The target was a LacI/GalR-like sensor domain-containing transcriptional regulator from an unclassified Streptomyces.

Target sequence: MLGSFTDAVVAGRIDAALVHNDHDAIVLLQRLRARGVRVPDDCALVAYDDEVAALADVPLSAVAPPKRAVGVAAVDLIARRLAEPGRARHRVTILPELRVRGSSG

Starting minibinder: MEYFPGGMSVEREGKKWAFASIDEEIDEETGKPTYSIHFVLVLNLKKKEVERFIEVDEKNLTLEEAEKRRDELTEKYLQ

Predicted structure:
Amino acid sequence: MLGSFTDAVVAGRIDAALVHNDHDAIVLLQRLRARGVRVPDDCALVAYDDEVAALADVPLSAVAPPKRAVGVAAVDLIARRLAEPGRARHRVTILPELRVRGSSG
Amino acid sequence: MEYFPGGMSVEREGKKWAFASIDEEIDEETGKPTYSIHFVLVLNLKKKEVERFIEVDEKNLTLEEAEKRRDELTEKYLQ
């Protein structure tokens, strides 16, 4: 999959991507740069998750859930669902955080 | 770890970008890949915010169908 995606970028068919996790985004960045692709100039990259995205050679912009709020809500939500099985799905309205770095300008 | 075939359509108006997630799975019955779209993200890069997170539930797509739906969904929700 990453090889086929890289070919599409080199061919100019893709100029921005959201990558499903930041570890894979770092690998993709390395492959794109090895092929002469400039990030962000030729192809912007945004990672989903932010464990190591900032450590990339071109620090990666990342979409990350709010760690503290999501963690607390997830524990409380699970306990409530088990106690109230007929209740409609709890809707969490907290949007993920966007951390802009060099990989998307 | 879910595969993300990449190639998200980015609809841009300045620093506002839209992405649709595309996941690849192997159909156990046929052994061939099948695709799904689970959400659309709209990012405002100027404000440094996720502006929208829209849950969708489109499954059992071919790659061509997933790419077409990605383009349609990103265009729709960028508005």

Every structure and binding effect here came from prediction and scoring, not from measurement.

## Step 1

We began with Leu45→Met, Lys48→Arg and Glu49→Lys in the binder. Lys48 lay against the target's Val100, while Leu45 and Glu49 only grazed the surface around its Leu98. The score was essentially unchanged, so the start remained our working design. Met45 reached target Leu98, and Arg48 kept the contact with Val100, as another long side chain might be expected to.

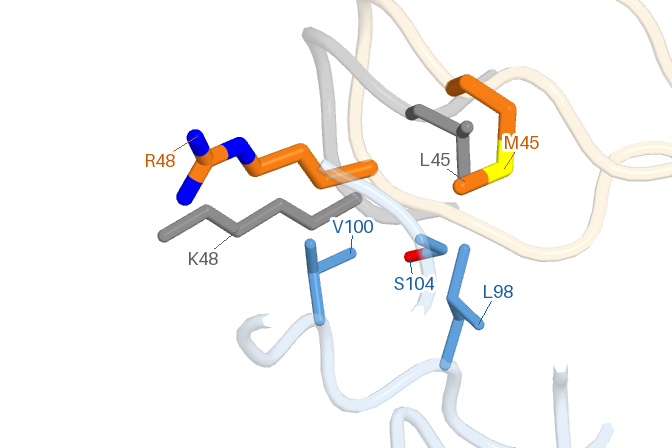
Leu45→Met and Lys48→Arg near target Leu98, Val100 and Ser104, with old side chains gray, new ones orange and target residues blue. Each close-up shows one of several predicted models, with close polar atoms joined by dashes; only those that persist from model to model count as bonds in the text.

## Step 2

Next came Glu11→Lys, Trp17→Phe and Phe53→Met. Glu11 had no stable contact, Trp17 rested on target Ala16, Ala44 and Ser104, and Phe53 on target Pro96. Predicted binding stayed level, and nothing was kept. Lys11 gained a backbone hydrogen bond to target Asp15, but the binder's Arg12 lost its salt bridge there, perhaps cancelling the gain.

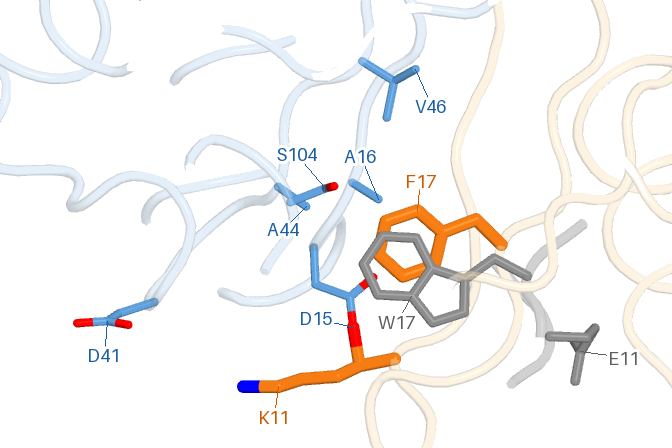
Trp17→Phe and Glu11→Lys near target Asp15, Ala16 and Ala44.

## Step 3

The substitutions were Gly6→Ile, Met8→Phe and Val50→Tyr. Gly6 and Met8 barely met the target, whereas Val50 sat on its Pro96 and Leu98. The variant was far inferior by the score and was dropped. No reliable binding pose emerged. All three side chains had grown, so crowding was possible, but we could not locate it.

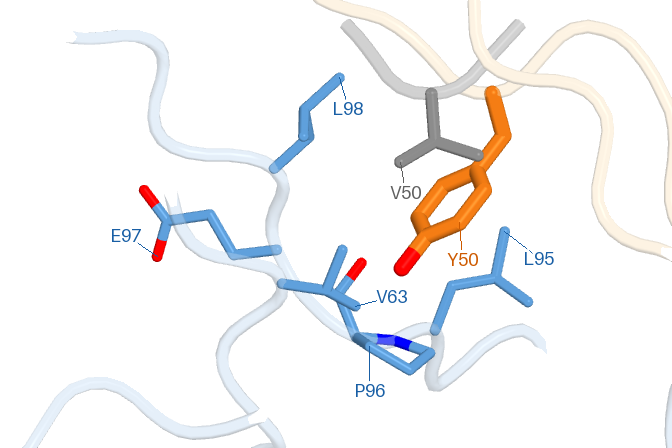
Val50→Tyr near target Val63, Pro96 and Leu98.

## Step 4

Leu45→Pro, Lys48→Glu and Phe53→Tyr changed the binder residues facing target Ser104, Val100 and Pro96, respectively. This design was predicted to bind more weakly and was set aside. Its placement was uncertain, leaving no contacts to explain the loss, although proline can restrict a loop and glutamate reversed a charge.

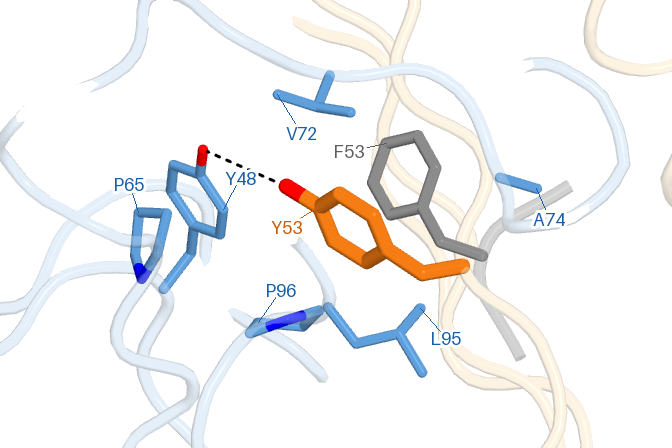
Phe53→Tyr near target Leu95 and Pro96.

## Step 5

Here we had Leu43→Phe, Lys48→Ile and Glu55→Gln. Leu43 nestled among target Val46, Val63 and Leu98, Lys48 touched target Val100, and Glu55 had no steady partner. Predicted binding was much weaker, and the working design stood. Again there was no trustworthy pose. A rigid ring may not have fitted where leucine did, though the other substitutions could have contributed.

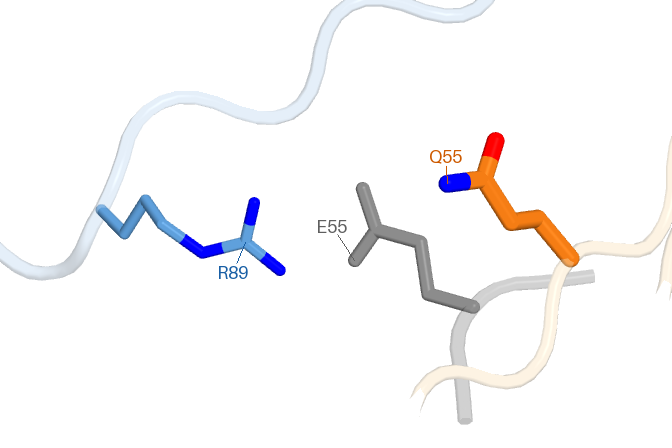
Glu55→Gln near target Arg89, with the variant laid onto the earlier design's pose.

## Step 6

This step combined Phe4→Tyr, Phe39→Leu and Leu45→Gln. Phe4 leaned on target Val19, and the other two made only glancing contacts. The score hardly moved, so we kept the start. In a shifted pose, Gln45 hydrogen-bonded to the backbone of target Ser104, but Tyr4 found no steady partner and the binder's Arg12 lost its salt bridge. Gains and losses apparently balanced.

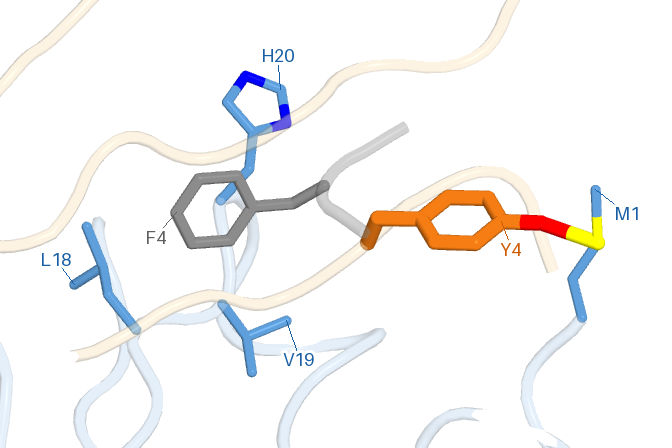
Phe4→Tyr near target Met1, Val19 and His20.

## Step 7

Gly7→Ile and Val10→Gly in the binder's first strand came with Trp17→Phe in its second. Gly7 brushed target Ile14, Val10 touched target Ala16, and Trp17 covered target Ala16, Ala44 and Ser104. The result was superior by the score and became the working design.

The binder shifted. Ile7 settled on the target's helical Phe5, Gly10 formed a backbone-to-backbone hydrogen bond with target Ala16, and Phe17 lay on target Ala44, Val46 and Ser104. Removing the valine side chain may have let the two proteins' strands pair closely, while isoleucine added nonpolar contact. The credit could not be divided, though Phe17 had brought no gain in step 2's combination.

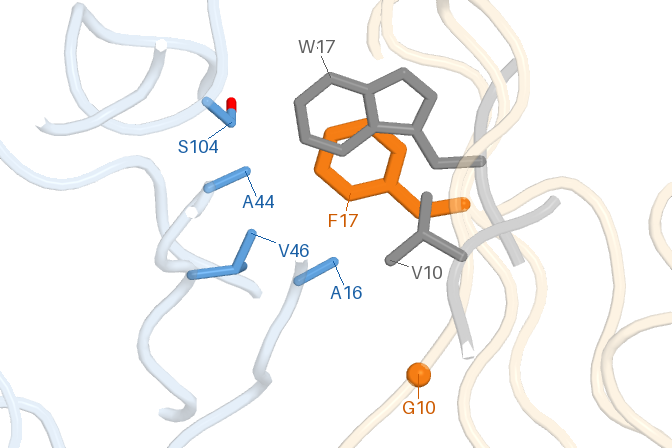
Trp17→Phe and Val10→Gly near target Ala16, Ala44, Val46 and Ser104.

## Step 8

Lys16→Trp, Ile22→Leu and Glu49→Lys involved little of the interface, with only Glu49 skimming target Leu98. Predicted binding was about the same, and none was adopted. The new residues stayed just as remote from the target, which probably explained the indifference.

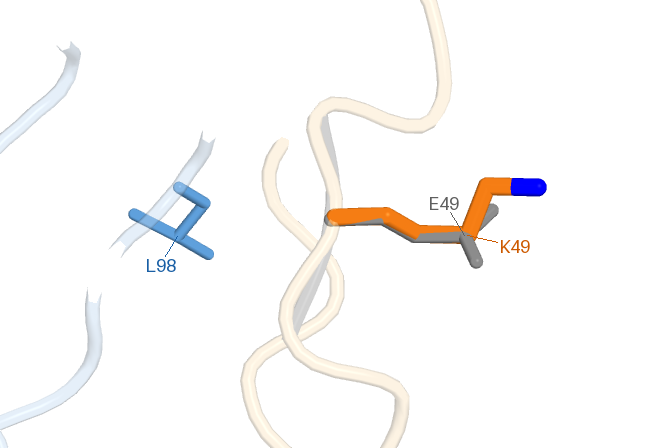
Glu49→Lys near target Leu98.

## Step 9

Ser9→Ala was joined by two reversions, Gly10→Val and Phe17→Trp. Ser9 touched target Ile14, Gly10 bonded to target Ala16, and Phe17 sat by target Ala44. The variant was predicted to bind more weakly and was discarded. Val10 and Trp17 touched more of the target, yet the backbone bond at position 10 vanished, as did the bonds from binder Arg12 to the backbone of target Pro40 and Asp41. Ala9 lost its contact too. Extra bulk seemed a poor trade for hydrogen bonds.

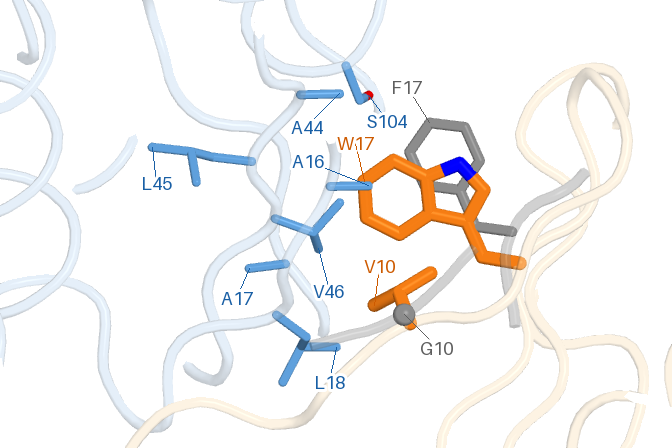
Phe17→Trp and Gly10→Val near target Ala16, Ala17 and Ala44.

## Step 10

We then saw Ser9→Leu, Ile22→Leu and Phe53→Met. Ser9 lay on target Ile14, Ile22 had no lasting contact, and Phe53 now only grazed target Leu95. Tighter binding was predicted, and all three were carried forward. Leu9 kept the Ile14 contact, plausibly suiting that hydrocarbon side chain better than serine had. Leu22 and Met53 added no contacts, making Leu9 the likeliest contributor, though it was not tested alone.

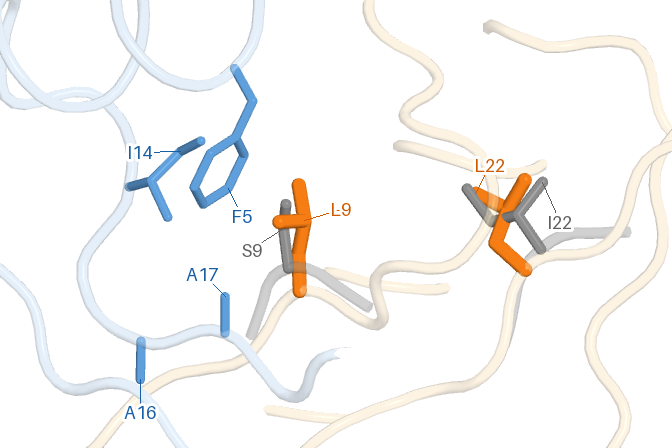
Ser9→Leu and Ile22→Leu, with target Phe5, Ile14 and Ala16.

## Step 11

The substitutions were Phe4→Tyr, Glu11→Arg and Leu45→Met. The binder's Phe4 rested on target Ser4, Phe5 and Ile14, Glu11 brushed target Asp15, and Leu45 met target Val100 and Ser104. This combination was superior by the score and became the working design.

Tyr4 held the same contacts, Met45 extended to target Leu98, and Arg11 remained at the margin. Flexible methionine may have covered more nonpolar surface, and arginine removed a negative charge near target Asp15. Tyr4 and Met45 had each appeared in a neutral step, so any benefit from them may have depended on context.

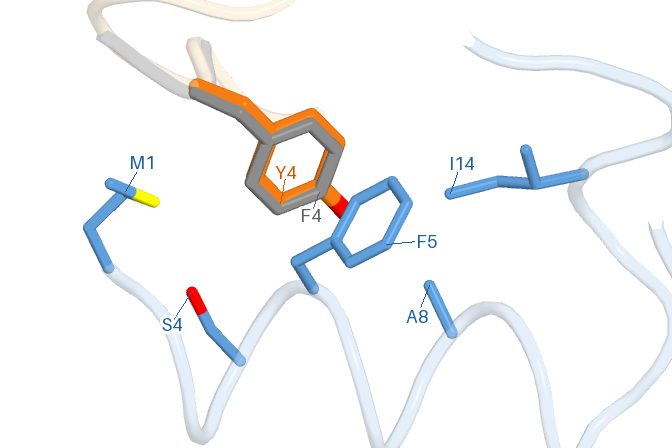
Phe4→Tyr near target Ser4, Phe5 and Ile14.

## Step 12

Next were Pro5→Phe, Gly10→Ala and Leu43→Tyr. Pro5 touched target Met1, Gly10 paired with target Ala16, and Leu43 contacted target Val63 and Leu98. The variant proved far inferior by the score and was dropped. No dependable pose was found. As in step 5, an aromatic ring at position 43 accompanied a large loss, suggesting limited room, but either other substitution could have been responsible.

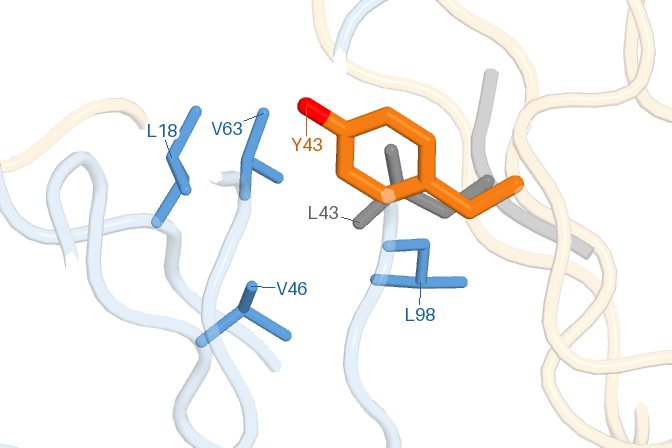
Leu43→Tyr near target Val46, Val63 and Leu98.

## Step 13

Phe19→Leu came with Val50→Met and Glu51→Met. Phe19 spanned target Ala16, Ala17, Leu18 and Val46, Val50 lay on target Leu95 and Pro96, and Glu51 skimmed that same Leu95. Predicted binding weakened, and the working design stayed. Met50 reached target Val63, but Leu19 lost target Ala17 and Val46, and binder Gly10 lost its backbone bond. Leucine may have been too small for the patch the ring covered.

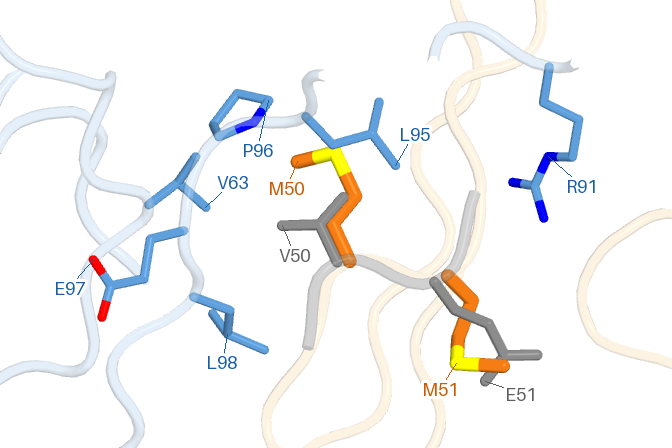
Val50→Met and Glu51→Met near target Val63, Leu95 and Pro96.

## Step 14

This step made Glu2→Met, Tyr4→Trp and Gly10→Arg. Glu2 barely reached target Ser4, Tyr4 sat on target Ser4, Phe5 and Ile14, and Gly10 bonded to target Ala16. The design was predicted to bind far more weakly and was not kept. The pose moved, bringing Met2 to target Met1 and His20, and Trp4 to target Leu18. Arg10 had no stable contact, and binder Gly6 lost its backbone bond to target His20. The larger residues probably disturbed the strand pairing.

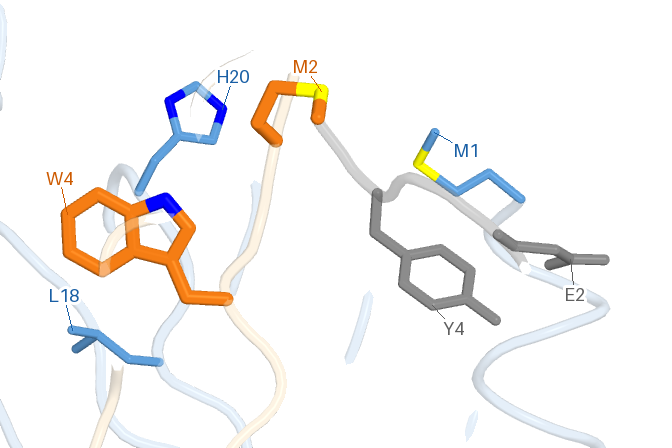
Tyr4→Trp and Glu2→Met near target Met1, Leu18 and His20, with the old binder laid onto the new pose.

## Step 15

Glu2→Leu, Leu9→His and Gly10→Ser replaced a marginal contact with target Ser4, packing against target Ile14, and the glycine paired with target Ala16. The variant was inferior by the score, and we left it behind. Ser10 bonded to the backbone of target Asp15 and Ala16, and His9 still met Ile14, but binder Arg12 lost its salt bridge. That loss, or a more polar partner for Ile14, may have mattered.

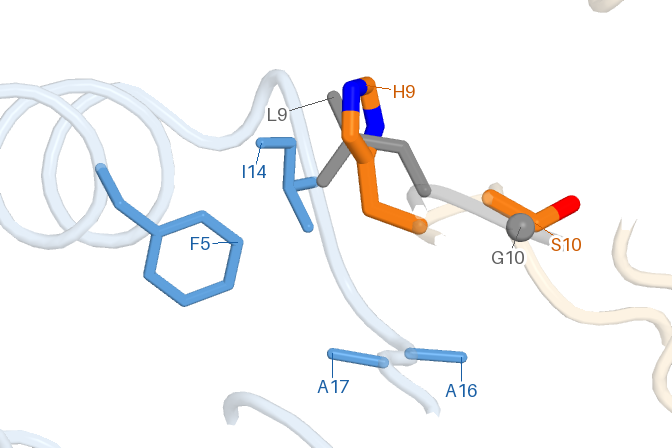
Leu9→His and Gly10→Ser near target Ile14, Ala16 and Ala17.

## Step 16

Then came Tyr4→Ser, Glu49→Gln and Val50→Leu. Tyr4 covered target Ser4, Phe5 and Ile14, Glu49 grazed target Leu98, and Val50 met target Leu95 and Pro96. Much weaker binding was predicted, so the working design held. In a changed pose, the binder's new Ser4 touched only target Met1, binder Ile7 left target Phe5, and Leu50 traded target Leu95 for Leu82. Losing the ring plausibly loosened the hold on the target's helix.

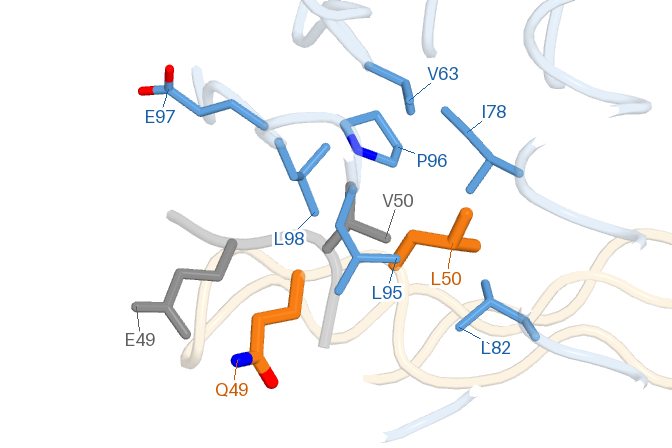
Val50→Leu and Glu49→Gln near target Leu82, Leu95, Pro96 and Leu98.

## Step 17

The substitutions were Ile7→Gln, Arg12→Gly and Arg52→Asn. Ile7 lay on target Phe5, and Arg52 brushed target Leu95. Arg12 formed a salt bridge with target Asp15 and hydrogen bonds to the backbone of target Pro40 and Asp41. By the score, the result was far inferior, and it was discarded. The binder shifted, Gln7 moved to target Ala17, and Gly12 retained only a backbone bond to Asp15. Removing polar and nonpolar anchors together probably explained the drop.

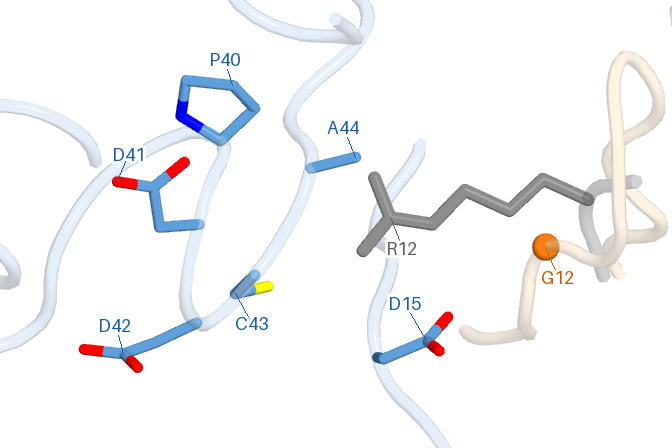
Arg12→Gly near target Asp15, Pro40 and Asp41.

## Step 18

Here we had Pro5→Arg, Phe19→Leu and Val50→Phe. Pro5 touched target Met1, Phe19 bridged the target's Ala16 strand and Val46, and Val50 rested on target Leu95 and Pro96. The variant was predicted to bind more weakly and was not adopted. Arg5 only grazed target His20, Leu19 again lost target Val46, and binder Arg12 lost its salt bridge. Phe50 reached target Val63 and Leu98, apparently without making up for those losses.

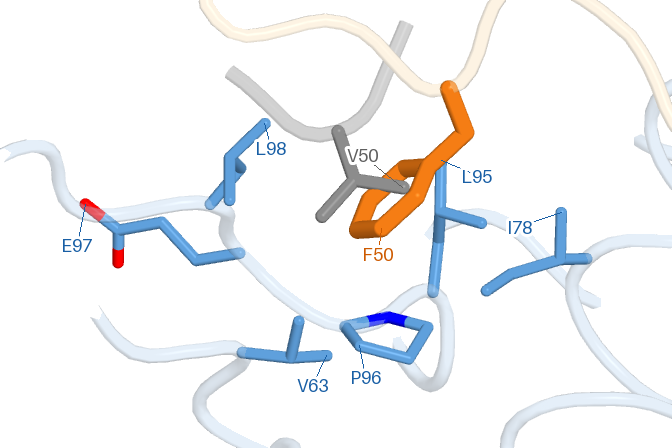
Val50→Phe near target Val63, Pro96 and Leu98.

## What the predictions favored

The best design came from step 11 and carried the substitutions of steps 7, 10 and 11. It was far superior to the start by the score, with a confidently predicted interface.

Final minibinder: MEYYPGIMLGRREGKKFAFASLDEEIDEETGKPTYSIHFVLVLNMKKKEVERMIEVDEKNLTLEEAEKRRDELTEKYLQ

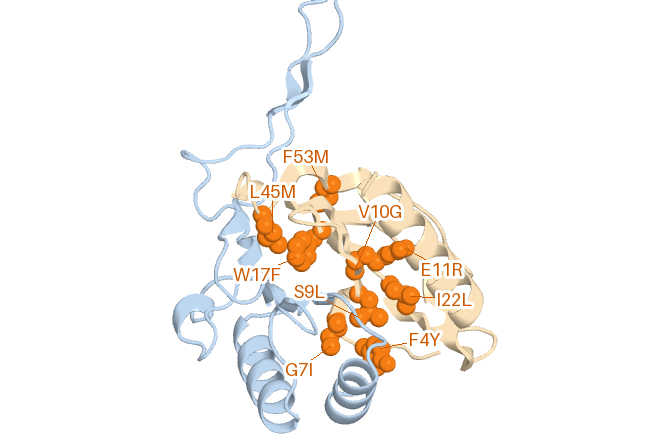
The final complex, with the target pale blue, the binder pale orange and side chains that differ from the start as orange spheres.

Because substitutions came in groups, these preferences were inferences. The predictions favored backbone pairing of binder Gly6, Met8 and Gly10 with target His20, Leu18 and Ala16, and every replacement of Gly10 accompanied a loss. Beside that strand, they favored Arg12 for target Asp15 and the Pro40–Asp41 backbone.

Elsewhere they mostly favored nonpolar side chains of fitting size. Binder Tyr4, Ile7 and Leu9 covered target Phe5 and Ile14, while Phe17 and Phe19 covered target Ala16, Leu18, Ala44 and Val46. Binder Leu43, Met45, Val50 and the long chain of Lys48 lay along target Val63 and the stretch from Leu95 to Ser104.

The changes they disfavored were adding a side chain at binder position 10, removing Arg12, shrinking Tyr4 or Phe19, putting polar residues at 7 or 9, placing a ring at 43, and enlarging Val50.